User: The target is a phage portal protein from an Oscillospiraceae bacterium, possibly just one domain of it. Where does this 70-residue minibinder sit on it?

Target: MADENVTYAGNLSAFFAQNAQPIETVKVAVSKRFIDPTTGKPAEWELKAIPADKNGKLRNKNLKPVPVEGKHGVYTMQLDTAKYFSEMIAATVAFPNLSDAELQNSYGVMGEEALLGKMLLPGEYDNLLAAVQSVNGYDEDAEKQADEVQQVKN

Starting binder: QPTLKELKKEAKKLPKPKRNMFRIQAQDAMSQFGVSDDDDDDDEALSGLDPEDRAELMRRLAGQLRELQR

The two are predicted to dock like this:
Amino acid sequence: MADENVTYAGNLSAFFAQNAQPIETVKVAVSKRFIDPTTGKPAEWELKAIPADKNGKLRNKNLKPVPVEGKHGVYTMQLDTAKYFSEMIAATVAFPNLSDAELQNSYGVMGEEALLGKMLLPGEYDNLLAAVQSVNGYDEDAEKQADEVQQVKN
Amino acid sequence: QPTLKELKKEAKKLPKPKRNMFRIQAQDAMSQFGVSDDDDDDDEALSGLDPEDRAELMRRLAGQLRELQR
Repeated sequence: MADENVTYAGNLSAFFAQNAQPIETVKVAVSKRFIDPTTGKPAEWELKAIPADKNGKLRNKNLKPVPVEGKHGVYTMQLDTAKYFSEMIAATVAFPNLSDAELQNSYGVMGEEALLGKMLLPGEYDNLLAAVQSVNGYDEDAEKQADEVQQVKN
Repeated sequence: QPTLKELKKEAKKLPKPKRNMFRIQAQDAMSQFGVSDDDDDDDEALSGLDPEDRAELMRRLAGQLRELQR
């Protein structure tokens, strides 16, 4: 090792924020009902993975106390799954802006969860949720398929 | 009362996004009871809980699965 200025930094250089590849957005088709006026075609939604610390905060804020049956004043914490995942969608969707007040008002609601429930058909919502899970690395089926392919060497 | 293995088998029948939701819910619940989901023997993983805690955990997991099946 002849380069004295690189000995320490070379081990960490790839991990510095300025050198890491940015988290890229992914465009997905969610619904055919929202036409982009500039293209005349269904507008694509843009998704961007959220950092792990933000996901942890979303889980923590959506834990609710649930009374333990038969034990007065004793509670456990239960993840409010519907709310957690609706907030994960809102945090992952870069476009359209689900927090836009005028957009929410046009559907007569307040909040991103209520907006999604008014904007989307049930199948569209499920498809969006699946895409959000995939972008954030929660797609168990893709991991299983990759592992199965690597196991087949014969 | 269903076993953890039976609940996981039923969860496999859910649409993919709901299977992922159940997996995440179950990991969170089990962690709160100090139980690891990495044990190959699901019933063995629960053996360290007293009966009341095991019953409460299983009731909660079953309730979570039922909610996702709606």

Model: The site spans target helices carrying Arg59, Thr81, Phe85 and Gln133, a strand around Met77, and nearby loops. The binder meets it with helices 2 and 4. All structures and binding effects here are computed, not measured.

User: Call the best binder so far the parent. What do the binder substitutions N20D/F33L/Q64F do?

Model: Predicted affinity falls, and the mutant cannot be placed reliably. In the parent, Asn20 hydrogen-bonds to target Gln133, while Phe33 and Gln64 only graze the strand. Disturbing that bond may matter, but the three effects cannot be separated.

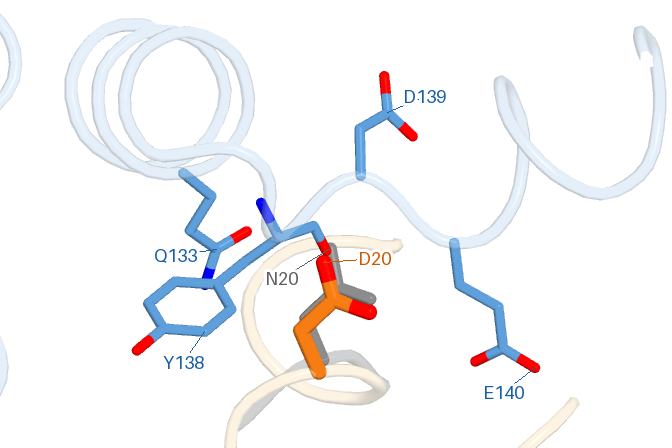
N20D is overlaid on the parent's pose, with the old side chain gray, the new one orange, and target Gln133, Tyr138, Asp139 and Glu140 blue. Dashes in these pictures mark polar contacts in a single prediction; the text goes by what most predictions agree on, which may be fewer bonds.

User: What about Q25E?

Model: Predicted affinity falls. Gln25, on binder helix 2, hydrogen-bonds to target Thr81, and with glutamate no dependable pose emerges. A carboxylate cannot donate a hydrogen bond as the amide can, which may matter in this arrangement.

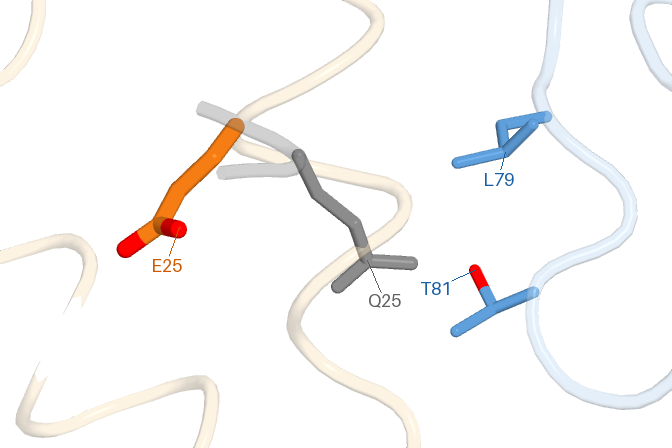
Q25E is shown beside target Leu79 and Thr81.

User: And S36K?

Model: Predicted affinity is essentially unchanged, so the parent stays. Neither side chain in this binder loop keeps contact with the target, and a new contact between binder Glu52 and target Lys71 brings no evident benefit.

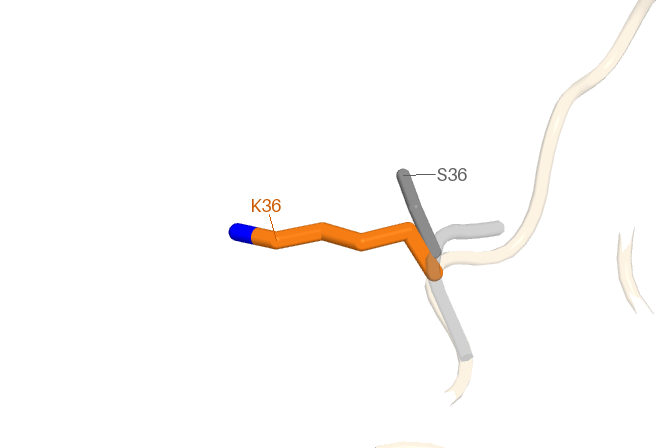
S36K is shown with no target residue near enough to draw.

User: How does R19N/D28N/R59M fare?

Model: It lowers predicted affinity and leaves the pose uncertain. Binder Arg19 has no steady partner, but the other substitutions remove the charges behind two salt bridges: binder Asp28 to target Arg59, and binder Arg59 to target Glu69. Their joint loss is a plausible cause.

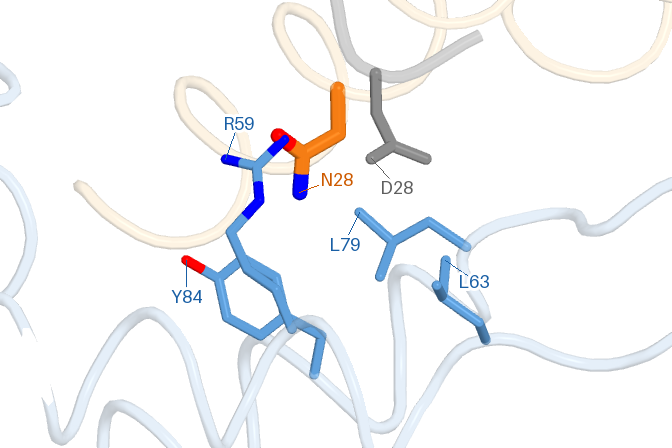
D28N is overlaid on the parent's pose near target Arg59, Leu63, Leu79 and Tyr84.

User: What does D28F do?

Model: Predicted affinity rises, and this mutant becomes the parent. The helix 2 position gives up its salt bridge to target Arg59, and the ring settles against target Leu63, Met77, Gln78 and Leu79. Covering this largely nonpolar patch apparently outweighs the charge pair.

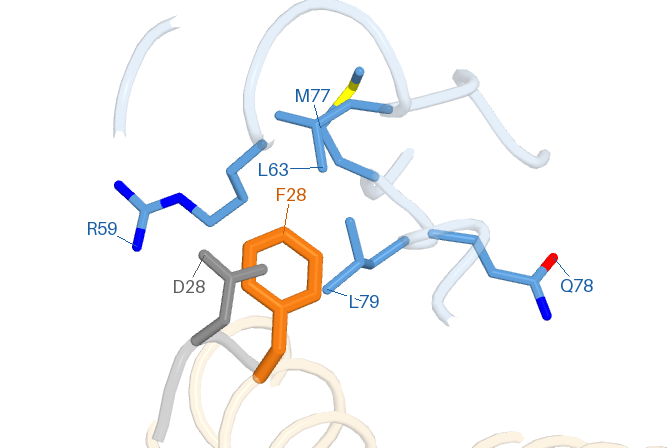
D28F is shown among target Arg59, Leu63, Met77, Gln78 and Leu79.

User: And K16F/P17I/I24F?

Model: Predicted affinity falls sharply. Binder Lys16 loses its salt bridge to target Asp139, and position 17 its backbone hydrogen bond to target Gln133. The binder shifts, and although the new side chains find nonpolar partners such as target Phe85 and Leu129, these seem a poor exchange.

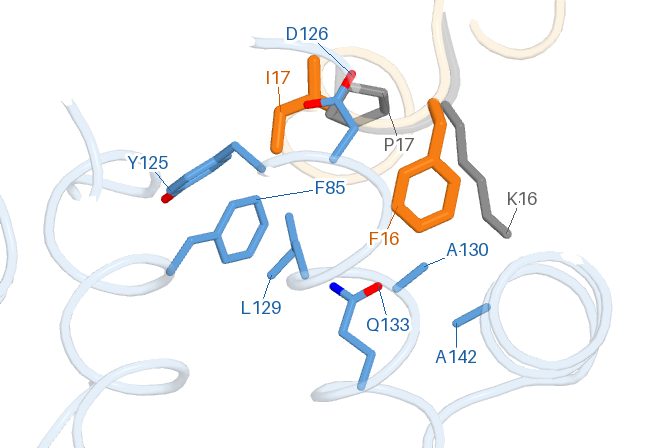
P17I and K16F are shown near target Phe85, Asp126, Leu129 and Ala130, with the parent overlaid on the new pose.

User: What happens with R23M/R60K?

Model: There is a large fall in predicted affinity, with no trustworthy pose. The parent's Arg23 bonds to the backbone of target Tyr138 and pairs with Glu143, while its Arg60 hydrogen-bonds to target Thr76. Methionine lacks the charge and lysine is shorter than arginine, so either could contribute.

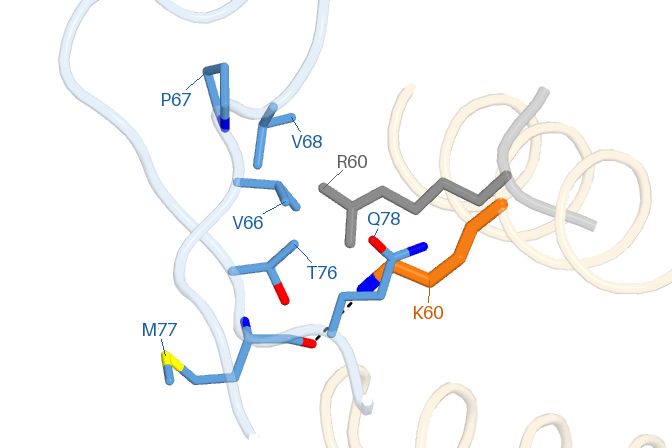
R60K is shown beside target Val66, Thr76, Met77 and Gln78.

User: And K16Y alone?

Model: Predicted affinity falls steeply, and the binder's placement becomes uncertain. Tyrosine cannot replace the salt bridge from binder Lys16 to target Asp139, suggesting that positive charge matters beside this acidic loop.

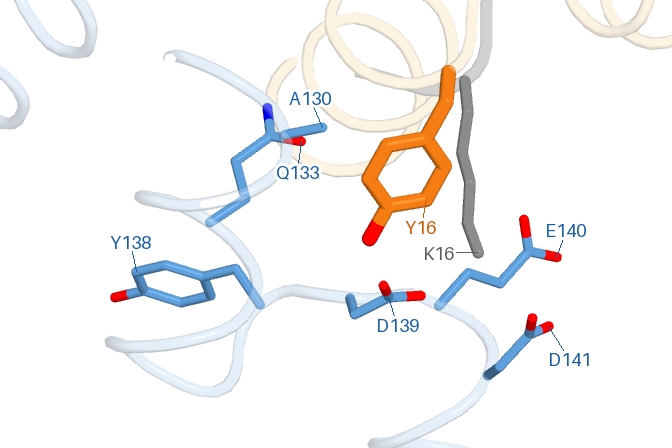
K16Y is overlaid on the parent's pose near target Gln133, Asp139, Glu140 and Asp141.

User: What about K18Y/R60Q?

Model: Predicted affinity rises, and both substitutions carry forward. Binder Lys18 only brushes target Asp126, whereas Tyr18 hydrogen-bonds to it and lies against target Leu129. On helix 4, Gln60 keeps the hydrogen bond to target Thr76. The tyrosine looks useful, though this pair does not isolate it.

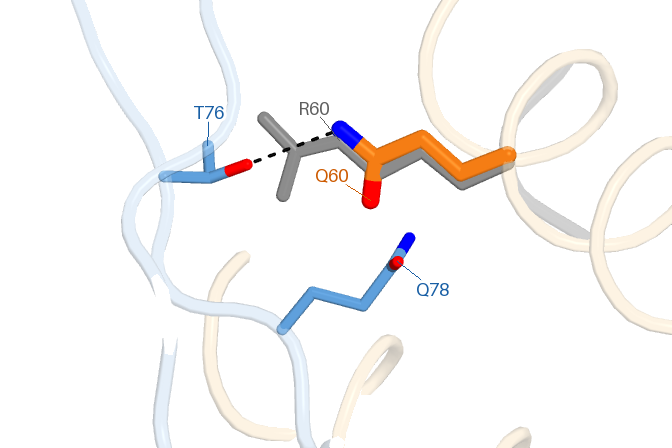
R60Q is shown near target Thr76 and Gln78, with the parent overlaid on the new pose.

User: How does M21Q/F28Y do?

Model: Predicted affinity falls. In a shifted pose, binder Gln21 still touches target Phe85 but loses methionine's contacts with Thr81 and Ala82. Binder Tyr28 rests on target Arg59 instead of the patch around Leu63 and Met77. Reduced nonpolar packing may be the cost.

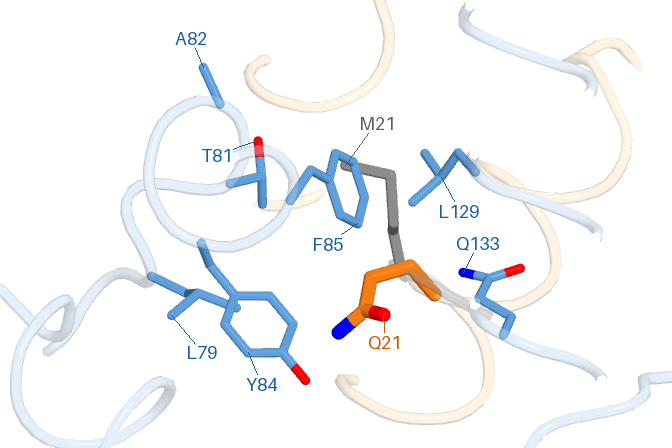
M21Q is shown among target Thr81, Ala82, Phe85 and Gln133.

User: And Q25E on this parent?

Model: Again predicted affinity falls. Binder Glu25 forms a salt bridge with target Arg59, but the hydrogen bond to target Thr81 goes, as does the one from binder Gln32 to the backbone of target Met77. Here the bridge apparently fails to compensate.

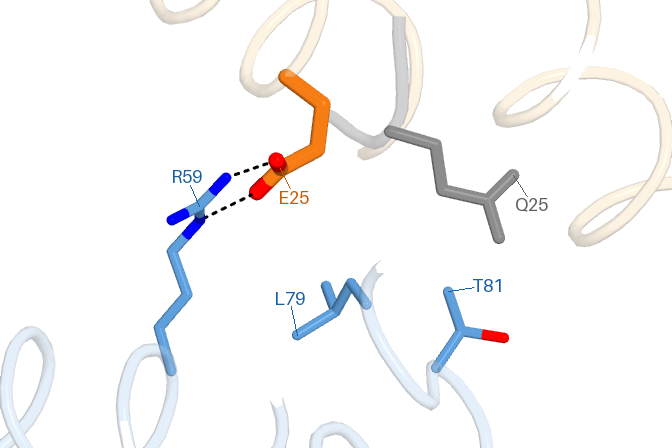
Q25E is shown with target Arg59, Leu79 and Thr81.

User: What about Q25E/F28Y/E67D?

Model: Predicted affinity falls a long way. Binder Glu25 and Tyr28 both engage target Arg59, and binder Asp67 gains a hydrogen bond to target Thr81. However, the ring leaves its nonpolar patch and binder Ile24 loses target Phe85, which may outweigh those gains.

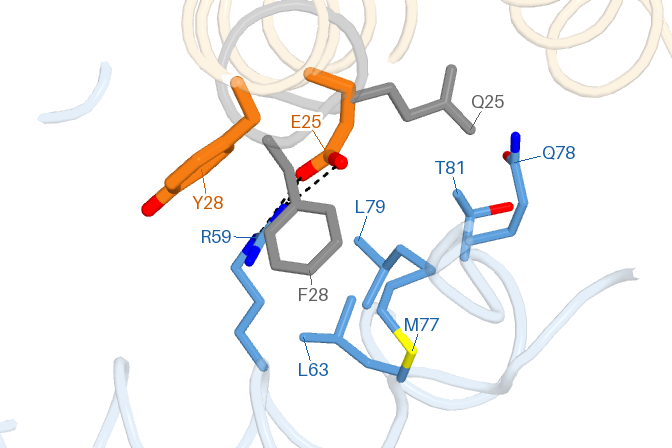
F28Y and Q25E are shown near target Arg59, Leu63, Met77, Leu79 and Thr81.

User: And M21Q by itself?

Model: It sharply lowers predicted affinity. Binder Met21 fits against target Thr81, Ala82 and Phe85, while the more polar glutamine retains only Phe85. Binder Ile24 and Phe28 also lose contacts, so methionine seems to support the surrounding packing in this pose.

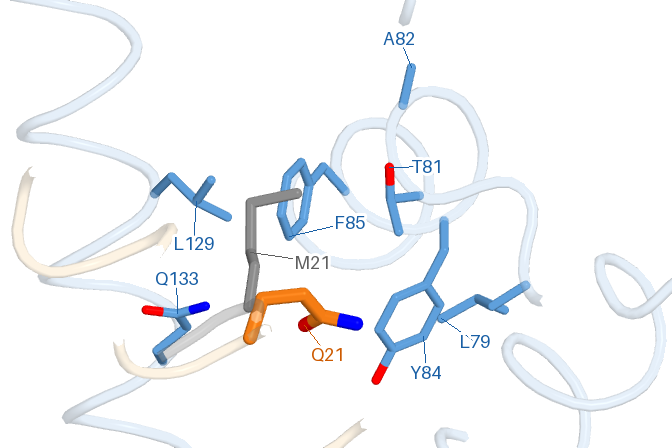
M21Q is shown beside target Thr81, Ala82, Tyr84 and Phe85.

User: What does R19L/N20L/R59I do?

Model: Predicted affinity falls heavily, and no convincing pose remains. In the parent, Arg19 and Arg59 pair with target Glu140 and Glu69, and Asn20 hydrogen-bonds to target Gln133 and the Tyr138 backbone. Hydrocarbon side chains can make none of these bonds, a likely explanation.

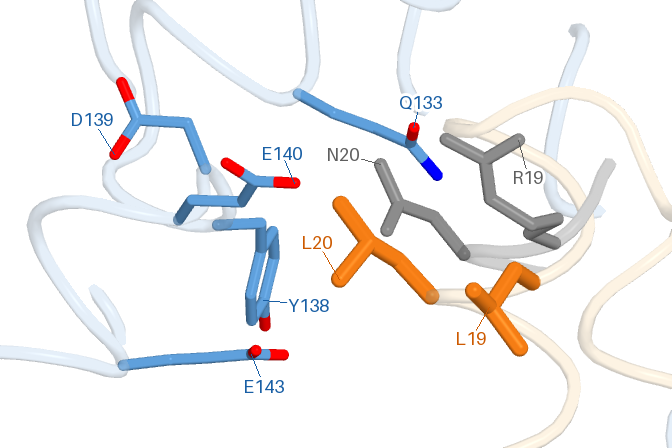
N20L and R19L are shown near target Gln133, Tyr138 and Glu140.

User: And F28M/E52A/R59V?

Model: The fall in predicted affinity is large. The binder shifts, Met28 lies on target Arg59 instead of the nonpolar patch, and binder Val59 cannot pair with target Glu69. Binder Glu52 has little contact to lose, so the other two substitutions are likelier causes.

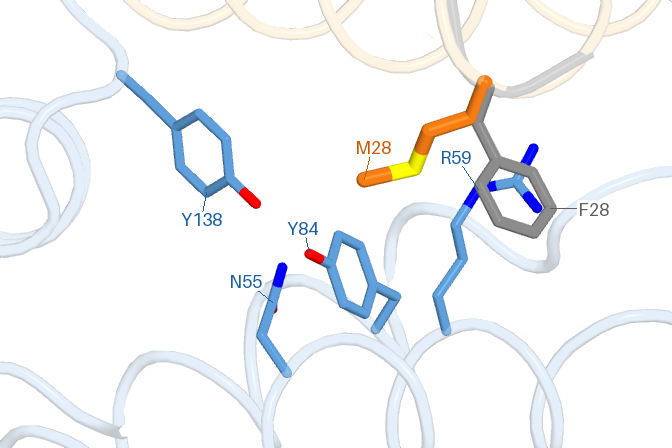
F28M is shown near target Asn55, Arg59, Tyr84 and Tyr138, with the parent overlaid on the new pose.

User: What about M21Q/Q25E/E56V?

Model: Predicted affinity rises, making this the parent, although two of its substitutions are unfavorable alone. The binder repositions: its Gln21 hydrogen-bonds to target Gln133, its Glu25 pairs with target Arg59, and its Phe28 leaves target Leu63 and Met77 for that arginine.

Binder Val56 makes only light contact but replaces a negative charge close to target Glu69. That close approach also disappears in both single mutants, so relief of repulsion is an incomplete explanation. The combination may permit a pose that suits both polar residues.

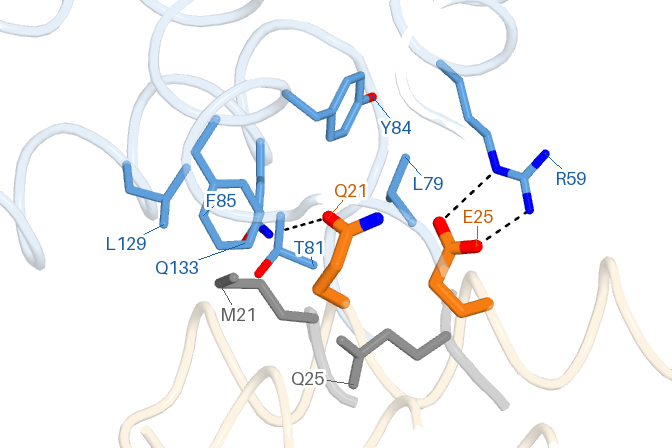
M21Q and Q25E are shown with target Arg59, Leu79, Phe85 and Gln133.

User: How does K8R/K16R/F28Y/E67D fare?

Model: Predicted affinity rises, and all four carry forward. Binder Lys16 has no steady partner in the parent, whereas Arg16 pairs with target Glu140. Binder Asp67 adds hydrogen bonds to target Thr81, though it remains near the like-charged Asp80. Binder Tyr28 stays on target Arg59, and position 8, on helix 1, makes no lasting contact either way. The new polar bonds could explain the gain, but none is isolated.

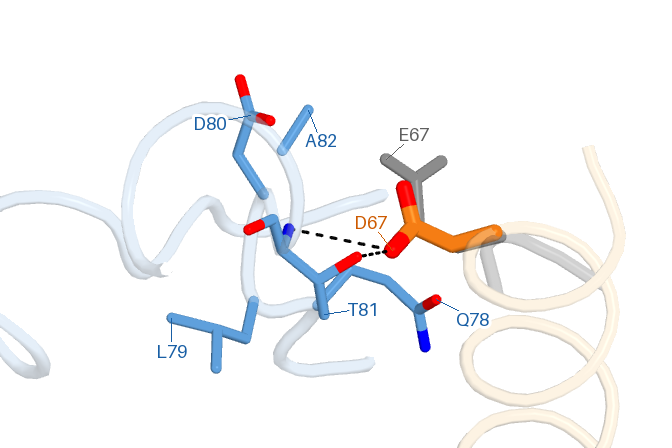
E67D is shown beside target Leu79, Asp80 and Thr81.

User: And Y18K?

Model: Predicted affinity falls sharply. Binder Tyr18 contacts target Phe85 and Leu129 and hydrogen-bonds to Asp126, while lysine merely skims Phe85. Binder Asn20 also loses target Gln133. This single reversal supports the value of a ring with a polar tip here.

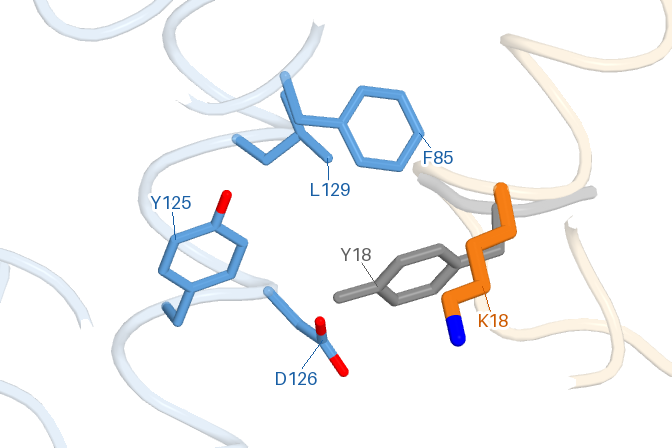
Y18K is shown among target Phe85, Tyr125, Asp126 and Leu129.

User: What does E25Y do?

Model: It brings a steep fall in predicted affinity. Binder Tyr25 keeps contact with target Leu79 and bonds to the Met77 backbone, but gives up the salt bridge to target Arg59. Binder Gln21 also loses its bond to target Gln133. This pose appears to depend on the charge pair.

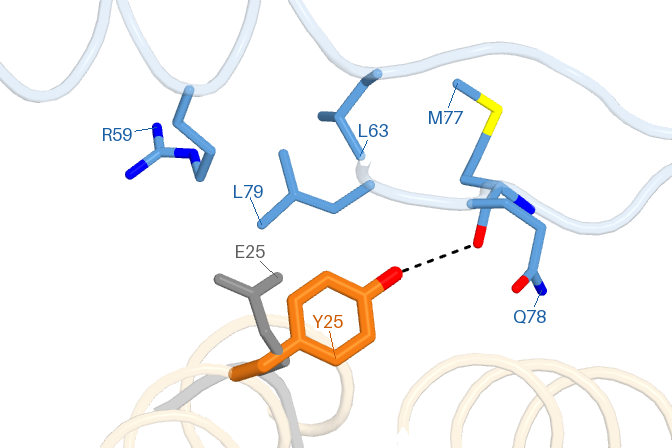
E25Y is shown near target Arg59, Leu63, Met77 and Leu79.

User: Which design is best overall?

Model: It carries K8R/K16R/K18Y/M21Q/Q25E/D28Y/E56V/R60Q/E67D. Its predicted affinity is far above the starting binder's, and its interface is modelled with confidence.

Final binder: QPTLKELRKEAKKLPRPYRNQFRIEAQYAMSQFGVSDDDDDDDEALSGLDPEDRAVLMRQLAGQLRDLQR

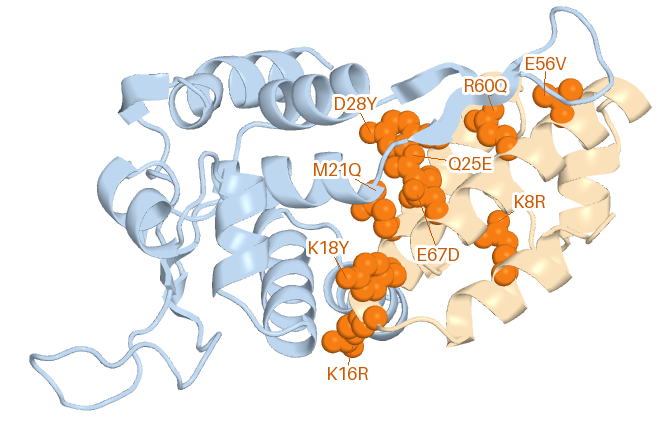
The final complex shows the target in pale blue and the binder in pale orange, with side chains that differ from the start as orange spheres.

User: So what does this target want from a binder?

Model: Along binder helix 2, the predictions favor positive charges at 16 and 19 facing the target's acidic loop, and tyrosine at 18 against target Phe85, Asp126 and Leu129. Binder Pro17, Asn20, Arg23 and Ile24 supply hydrogen bonds and packing around target Gln133 and Tyr138. An aromatic ring suits position 28, and in the final pose it joins binder Glu25 at target Arg59, while binder Gln21 bonds to target Gln133.

On helix 4, the favored design sets Val56, Arg59, Gln60 and Gln64 along the target's strand and adjoining loop, with Asp67 and Leu68 at target Thr81.

The predictions argue against replacing helix 2's charged and hydrogen-bonding contacts with hydrophobic side chains, or removing Tyr18. They also caution against judging substitutions only in isolation: binder Gln21 and Glu25 are favored together with Val56, yet each alone lowers predicted affinity.